Side-chain swaps in an antibody Fv against a cupin domain protein

The target is a cupin domain-containing protein from Pseudonocardiaceae.

Target sequence: MSNSDSAAGTGPAVWSAVPGEMEWTAYEDPHLPSGENAAQVKILAANVFLARFPPGFSAPAHAHPHDTVYHVTKGRIRFGDEGWFAAGSVRGVSAGHEYGPEEADADVGAEFLLVSSGPIDILWAE

Starting Fv, with the heavy chain (HC) and light chain (LC) each numbered sequentially: VH: QVQLVQSGAEVKKPGSSVKVSCKASGYTLTDRFLHWVRQAPGQGLEWMGIINPKKGETYYNQRFKGRVTITADESTSTAYMELSSLRSEDTAVYYCAREAPPLKNLDYWGQGTLVTVSS VL: DIVMTQTPLSLSVTPGQPASISCRSSQSLKDSQGLNDLHWYLQKPGQSPQLLIYKGFFQYSGVPDRFSGSGSGTDFTLKISRVEAEDVGVYYCMQSLEYPWTFGQGTKLEIK

Modelled complex:
Amino acid sequence: MSNSDSAAGTGPAVWSAVPGEMEWTAYEDPHLPSGENAAQVKILAANVFLARFPPGFSAPAHAHPHDTVYHVTKGRIRFGDEGWFAAGSVRGVSAGHEYGPEEADADVGAEFLLVSSGPIDILWAE
Amino acid sequence: QVQLVQSGAEVKKPGSSVKVSCKASGYTLTDRFLHWVRQAPGQGLEWMGIINPKKGETYYNQRFKGRVTITADESTSTAYMELSSLRSEDTAVYYCAREAPPLKNLDYWGQGTLVTVSS
Amino acid sequence: DIVMTQTPLSLSVTPGQPASISCRSSQSLKDSQGLNDLHWYLQKPGQSPQLLIYKGFFQYSGVPDRFSGSGSGTDFTLKISRVEAEDVGVYYCMQSLEYPWTFGQGTKLEIK
Repeated sequence: MSNSDSAAGTGPAVWSAVPGEMEWTAYEDPHLPSGENAAQVKILAANVFLARFPPGFSAPAHAHPHDTVYHVTKGRIRFGDEGWFAAGSVRGVSAGHEYGPEEADADVGAEFLLVSSGPIDILWAE
Repeated sequence: QVQLVQSGAEVKKPGSSVKVSCKASGYTLTDRFLHWVRQAPGQGLEWMGIINPKKGETYYNQRFKGRVTITADESTSTAYMELSSLRSEDTAVYYCAREAPPLKNLDYWGQGTLVTVSS
Repeated sequence: DIVMTQTPLSLSVTPGQPASISCRSSQSLKDSQGLNDLHWYLQKPGQSPQLLIYKGFFQYSGVPDRFSGSGSGTDFTLKISRVEAEDVGVYYCMQSLEYPWTFGQGTKLEIK
């Protein structure tokens, strides 16, 4: 019998992924660019995404419904007035805290791991 | 607290049109793709189409041969589905449902609107 | 159109016993990253459908742990480890790999 207090993803008790063996898929959202300018994701669990922003990508200000940690793995990201976070940086944000715009490096874009205390979702500020 | 509240039941004659409304609350209508799905009495679910309510772009199930029109009005937080040239087999409960990006599932559904087509 | 076939179409289960529902698609539902665009819904009597499982095995928020999904490609299973009276209704699988999105015929679960 599964333990009901498992990670927010509620998938199997033990899981793993090899991102290098996965293909990227477009993150389609009414507030975001589509097609070749889309953000891309690899969904590892309900609460764990690997994401890639193309060069110059920008997302409007938003919050997440759960505590969320960014670990930048390539390029860099800027979160509004917080400045740039380069590869290797770890940045956390509390549930419901609005930030942004969220912007990727103009030349190289960014890749980052998102880990959340519950299922990842976006609450657009407008 | 996310809710999709639909207009009330309707009785229609064959050949007429029906327009069902779907009012969003607890989120901004233009933040999510919205779908329409119907269910004939005692039958399964049938997907009708999708709208990007921010851009107005739509895609329809070709089974309806252009009889379906989906629209959205940001100022009233309300989406609409209009089905024209009604037939008795269009008798169904019509649902609006919100998509969860990037997951492409339907996480919140309206309460349904019964449309009865009878002569 | 992708055809979704559910078995059984009807299922009668003693409370506390497990239940298993199968869904087969006419083509693979794997997306470009290898995840399946397959979702499970429950429609309780007189209610709208509600999401249970998405992407083949992820449990939607608030769904009891006794519900689980498995399978890949063309063959998927929804399991209820111990059926309760509140689980009565019609279960649907849905594919969202390509338009039109399509549902299985439904599996009616009853308590005997």

The structures and binding effects described here may be plausible, but all are computed and none is measured.

Trial 1 combines HC K55E, a charge reversal in CDR-H2, with LC L35F, an aromatic replacement in CDR-L1. The parent, meaning the best design so far, is the starting Fv. It has no reliable modelled position on the target, so neither old residue can be assigned contacts. Predicted affinity decreases relative to the parent, and both swaps are dropped. The variant cannot be placed reliably either, which leaves the loss unexplained.

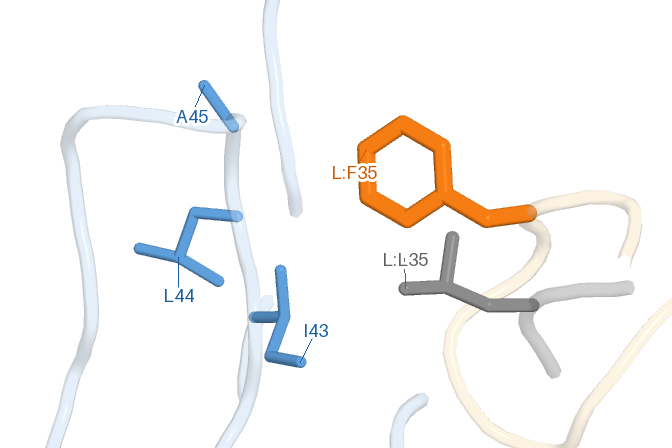
LC L35F with target Ile43, Leu44 and Ala45, showing the old side chain in gray, the new one in orange and the target's residues in blue. Here and below, any dashes link polar atoms that lie close in one sampled model; some don't hold up in repeat predictions, and the text doesn't count them.

Trial 2 pairs HC R32L, which removes a positive charge from CDR-H1, with LC Y54F, which removes a hydroxyl from the framework. What either old residue touches is unknown. Computed affinity following these swaps turns out lower, so the parent stays. No dependable complex emerges, and the effects of the two changes cannot be separated.

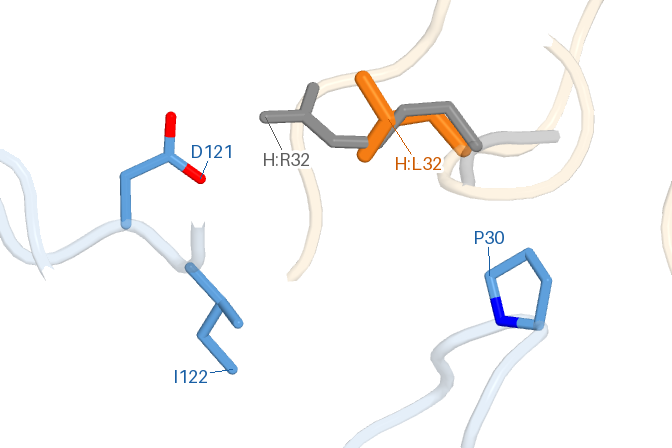
HC R32L with target Pro30, Asp121 and Ile122.

Trial 3 makes HC P102L in CDR-H3, exchanging a rigid proline with no established contacts for a larger, more flexible aliphatic residue. Our calculations indicate that the swap disfavors complex formation, and it is not kept. The binding geometry remains too uncertain to say why.

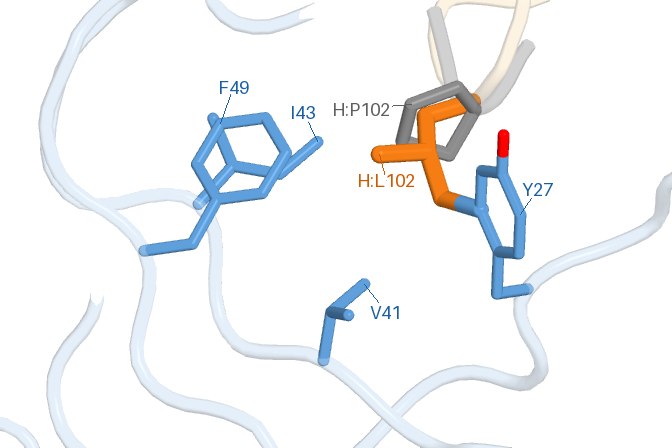
HC P102L with target Tyr27, Val41, Ile43 and Phe49.

Trial 4 makes HC N52F in CDR-H2, putting a bulky nonpolar ring in place of a small amide whose partners are undefined. The variant's predicted affinity falls below the parent's, so HC Asn52 stays. There are no trustworthy contacts for the ring to account for the result.

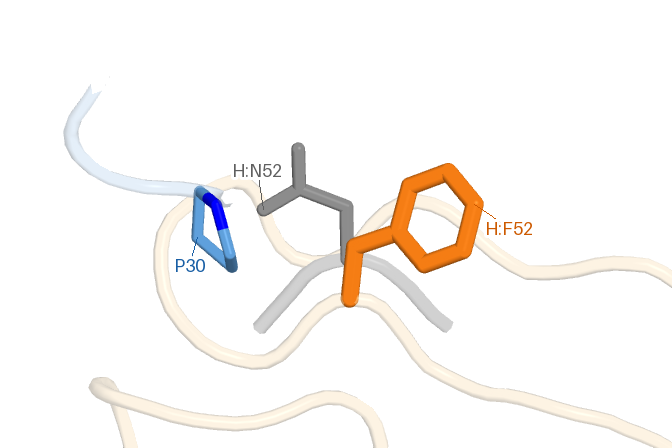
HC N52F with target Pro30.

Trial 5 combines HC R32Y in CDR-H1 with LC S32Q in CDR-L1, trading a charge for an aromatic ring and lengthening a small polar side chain. Neither old residue has assignable contacts. Modelled affinity turns out lower, and both swaps are discarded. The Fv still lacks a settled orientation. Both variants without HC Arg32 do worse, which could mean its charge is useful, but each also carries an LC swap.

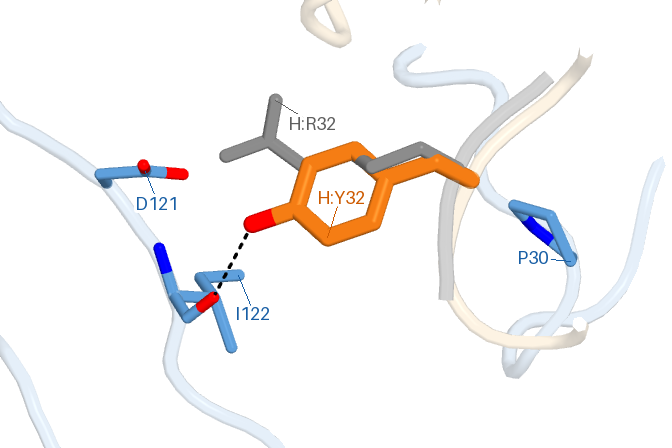
HC R32Y with target Pro30, Asp121 and Ile122.

Trial 6 makes HC K55P, removing a charge and constraining the CDR-H2 backbone at a position with no defined partner. The calculations indicate that this disfavors binding, and the parent is retained. The placement is again unreliable. Together with trial 1, this suggests some value in the lysine, although proline could also distort the loop.

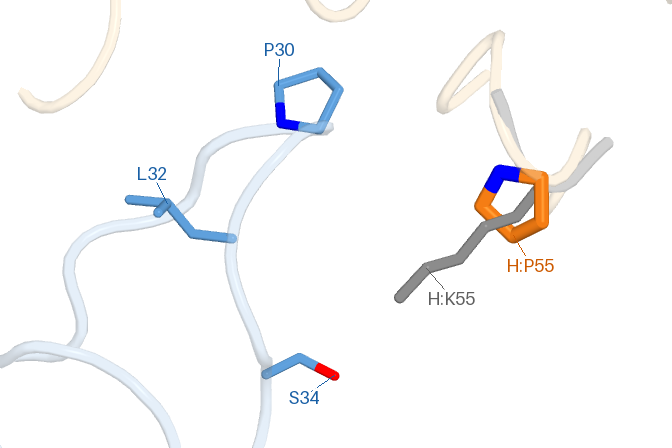
HC K55P with target Pro30, Leu32 and Ser34.

Trial 7 combines HC N52Q with LC Q33N/L35V, lengthening an amide in CDR-H2 and shortening two side chains in CDR-L1. Their contacts in the parent are unknown. Predicted affinity decreases, and none of the swaps is carried forward. Each preserves its residue's chemical class, but without a credible complex we cannot tell which change in reach matters.

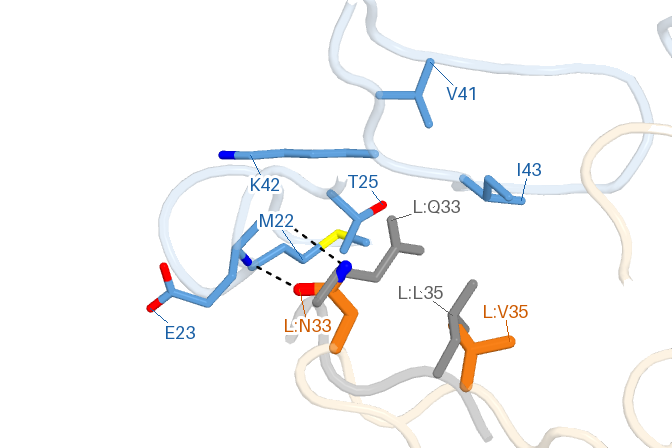
LC Q33N/L35V with target Met22, Glu23, Thr25, Val41, Lys42 and Ile43.

Trial 8 makes HC F33N in CDR-H1, replacing an aromatic ring of undetermined contacts with a small polar group. Computed affinity following the swap is lower, so HC Phe33 stays. Lost nonpolar surface is a possible cause, though the model gives no firm geometry to support it.

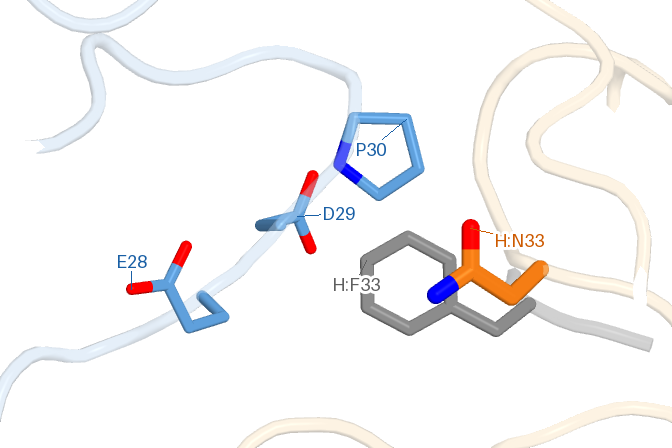
HC F33N with target Glu28, Asp29 and Pro30.

Trial 9 makes HC A100R in CDR-H3, replacing a methyl group with no known partner by a long, positively charged side chain. Our calculations indicate that the swap strongly favors complex formation, and the variant becomes the parent. The Fv now takes a well-defined position. HC Arg100 forms a salt bridge with target Asp121, lies against that residue and hydrogen-bonds to the backbone of target Ile120. Arginine can engage a carboxylate and a nearby backbone carbonyl at once, which probably anchors CDR-H3 to this target loop.

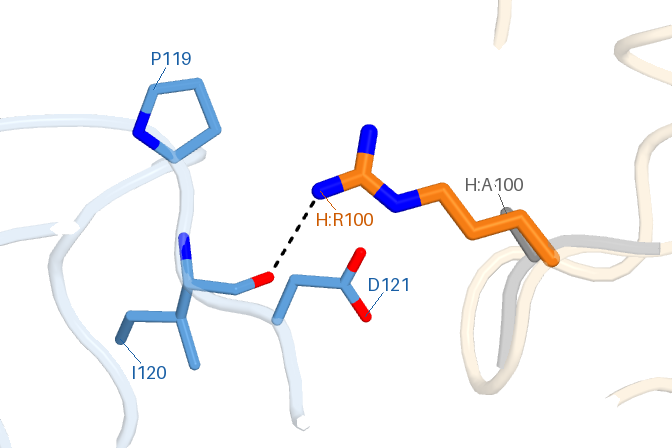
HC A100R with target Pro119, Ile120 and Asp121.

Trial 10 makes HC K54Y/L103F. In the parent, Lys54 of CDR-H2 rests against target Pro30 and His31, while Leu103 of CDR-H3 only grazes target Ile43. Predicted affinity increases relative to the parent, and both swaps are kept. HC Tyr54 meets the same residues as the lysine did, and HC Phe103 settles against target Ile43, Ala46 and Phe49. Elsewhere, the backbone of HC Thr30 gains a hydrogen bond to target His31, and a backbone-to-backbone bond between LC Gln33 and target Glu23 is lost. The phenylalanine plausibly covers a hydrophobic patch that leucine hardly reaches, and tyrosine offers a flat face to the proline and histidine rings. Neither swap is tested alone.

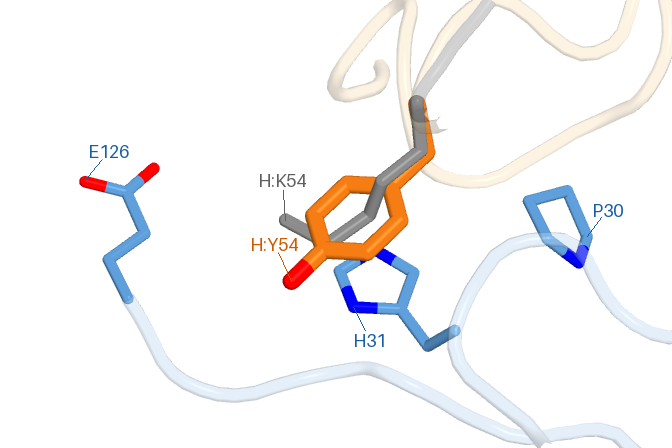
HC K54Y with target Pro30, His31 and Glu126.

Trial 11 combines HC T30K with LC Q33F/F57S. HC Thr30 in CDR-H1 bonds through its backbone to target His31. LC Gln33 in CDR-L1 lies against target Met22, Thr25 and Ile43 and hydrogen-bonds to the Ile43 backbone, while LC Phe57 in CDR-L2 contacts target Pro12. Modelled affinity following these swaps turns out far lower, and the parent stands. The variant no longer has a dependable position on the target. Phenylalanine cannot supply glutamine's side-chain hydrogen bond, serine gives up a ring's packing surface, and lysine adds a charge. Any of these could contribute.

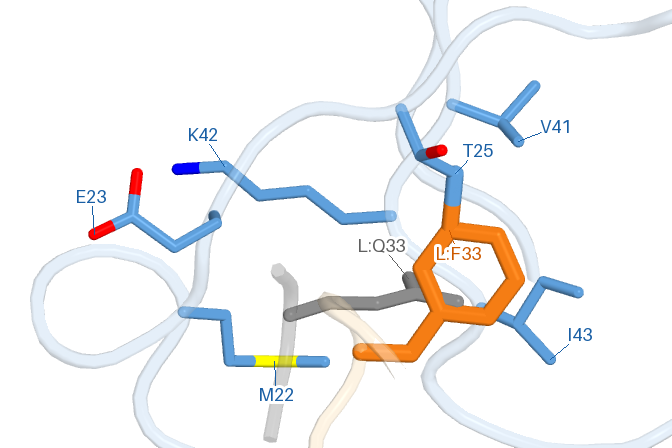
LC Q33F with target Met22, Glu23, Thr25, Val41, Lys42 and Ile43.

Trial 12 combines HC T30I/P102F with LC F58M. HC Thr30 has its backbone bond to target His31, HC Pro102 sits against target Tyr27, Ile43 and Phe49, and LC Phe58 in CDR-L2 touches target Ala45. The calculations indicate that the combination favors complex formation, and it becomes the parent. HC Ile30 keeps the backbone bond and adds packing against His31. HC Phe102 retains target Tyr27 and Phe49, gives up Ile43 and reaches Val41, Ile120, Asp121 and Ile122. LC Met58 contacts target Ala46. In addition, HC Pro101 comes against target Asp121, and target Thr25 gains a hydrogen bond from LC Ser32 as it loses contact with LC Gln33. A ring filling the largely hydrophobic space between the target's strands and its Ile120 loop is an attractive explanation, but the gain belongs to the swaps as a group.

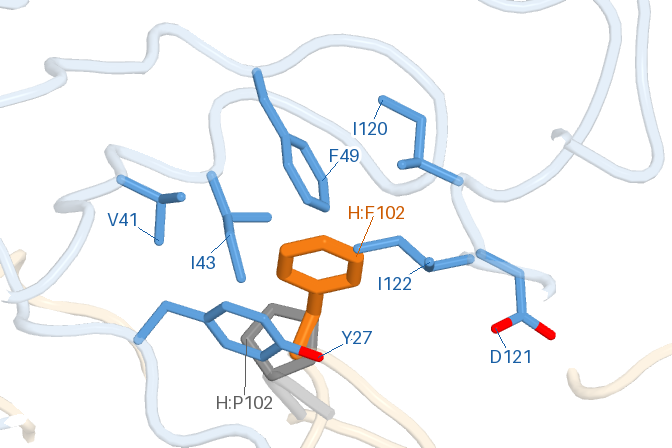
HC P102F with target Tyr27, Val41, Ile43, Phe49, Ile120, Asp121 and Ile122.

Trial 13 makes HC P101I in CDR-H3, where the proline rests against target Tyr27 and Asp121. Predicted affinity decreases relative to the parent, so the proline stays. HC Ile101 keeps both partners and adds target Asp29, which also forms a salt bridge with HC Arg32. However, HC Ile30 loses its backbone bond and packing with target His31, and HC Lys55 loses a hydrogen bond to the backbone of target Leu32. The bulkier, less constrained residue may shift the fit against this target loop, so that local gains cost more useful contacts farther along.

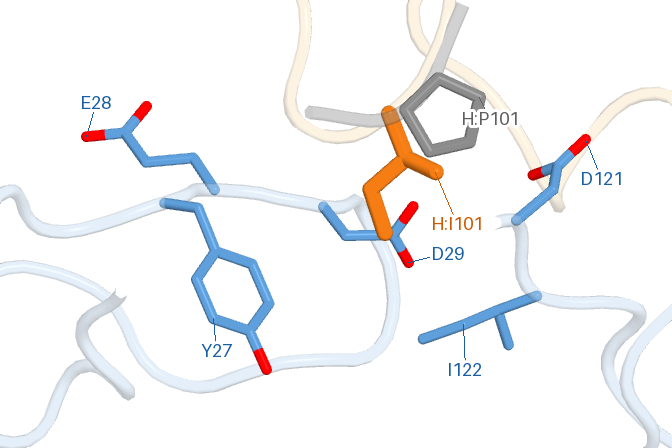
HC P101I with target Tyr27, Glu28, Asp29, Asp121 and Ile122.

Trial 14 pairs HC F102P with LC Q59L. HC Phe102 lies among target Tyr27, Val41, Phe49 and Ile120 to Ile122, while LC Gln59 in CDR-L2 just brushes target Gly9 and Thr10. Computed affinity following the swaps turns out lower, and both are dropped. The proline returns to target Tyr27, Ile43 and Phe49, and LC Leu59 only skims Thr10. HC Pro101 trades target Asp121 for Glu28 and Asp29, HC Arg100 gains packing against Asp121, and LC Ser32 loses its bond to target Thr25. Since the LC swap is so peripheral, removal of the ring is the likelier cause, though it is not isolated.

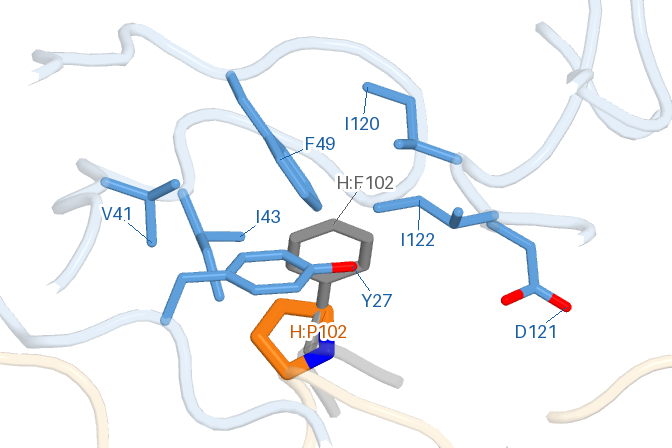
HC F102P with target Tyr27, Val41, Ile43, Phe49, Ile120, Asp121 and Ile122.

The best design is the one from trial 12. It carries HC T30I/K54Y/A100R/P102F/L103F and LC F58M, has a confidently modelled interface and is predicted to bind far better than the starting Fv.

Final sequence: VH: QVQLVQSGAEVKKPGSSVKVSCKASGYTLIDRFLHWVRQAPGQGLEWMGIINPYKGETYYNQRFKGRVTITADESTSTAYMELSSLRSEDTAVYYCARERPFFKNLDYWGQGTLVTVSS VL: DIVMTQTPLSLSVTPGQPASISCRSSQSLKDSQGLNDLHWYLQKPGQSPQLLIYKGFMQYSGVPDRFSGSGSGTDFTLKISRVEAEDVGVYYCMQSLEYPWTFGQGTKLEIK

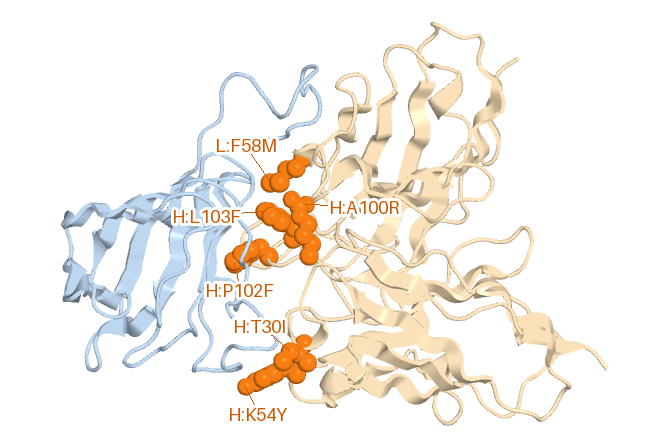
The whole final complex, with the target in pale blue, the binder in pale orange and the side chains that differ from the start as orange spheres.

Against this target, the predictions favor a CDR-H3 that combines positive charge with aromatic bulk. Arginine at HC 100 gives the only large gain, and does so as a single swap. Its initial contacts are not evident in the final model, where HC Arg32 makes the salt bridge to target Asp121 and bonds to the Ile122 backbone, so the broader lesson appears to be to offer that loop an arginine. Phenylalanines at HC 102 and 103 together cover the hydrophobic surface around target Tyr27, Val41, Ile43, Ala46 and Phe49, with proline preferred to isoleucine at HC 101. Leucine at HC 102 does worse than proline, although it is tried only before the Fv has a defined position.

Around this core, the favored design meets the target loop from Glu28 to Leu32 with rings at HC Phe33 and Tyr54, nonpolar packing from HC Ile30, the compact amide of HC Asn52, and hydrogen bonds from HC Lys55 and Asp31, the latter also touching target Trp124. LC Ser32 and Gln33 supply polar groups for the target backbone at Trp24 and Ile43, while LC Leu35 and Met58 add nonpolar contact with target Ile43 and Ala46. The predictions argue against removing the rings at HC 33 and 102, giving up the positive charges at HC 32 and 55, enlarging HC Asn52 or changing the CDR-L1 contact residues, though several of these cautions rest on swaps made in combination.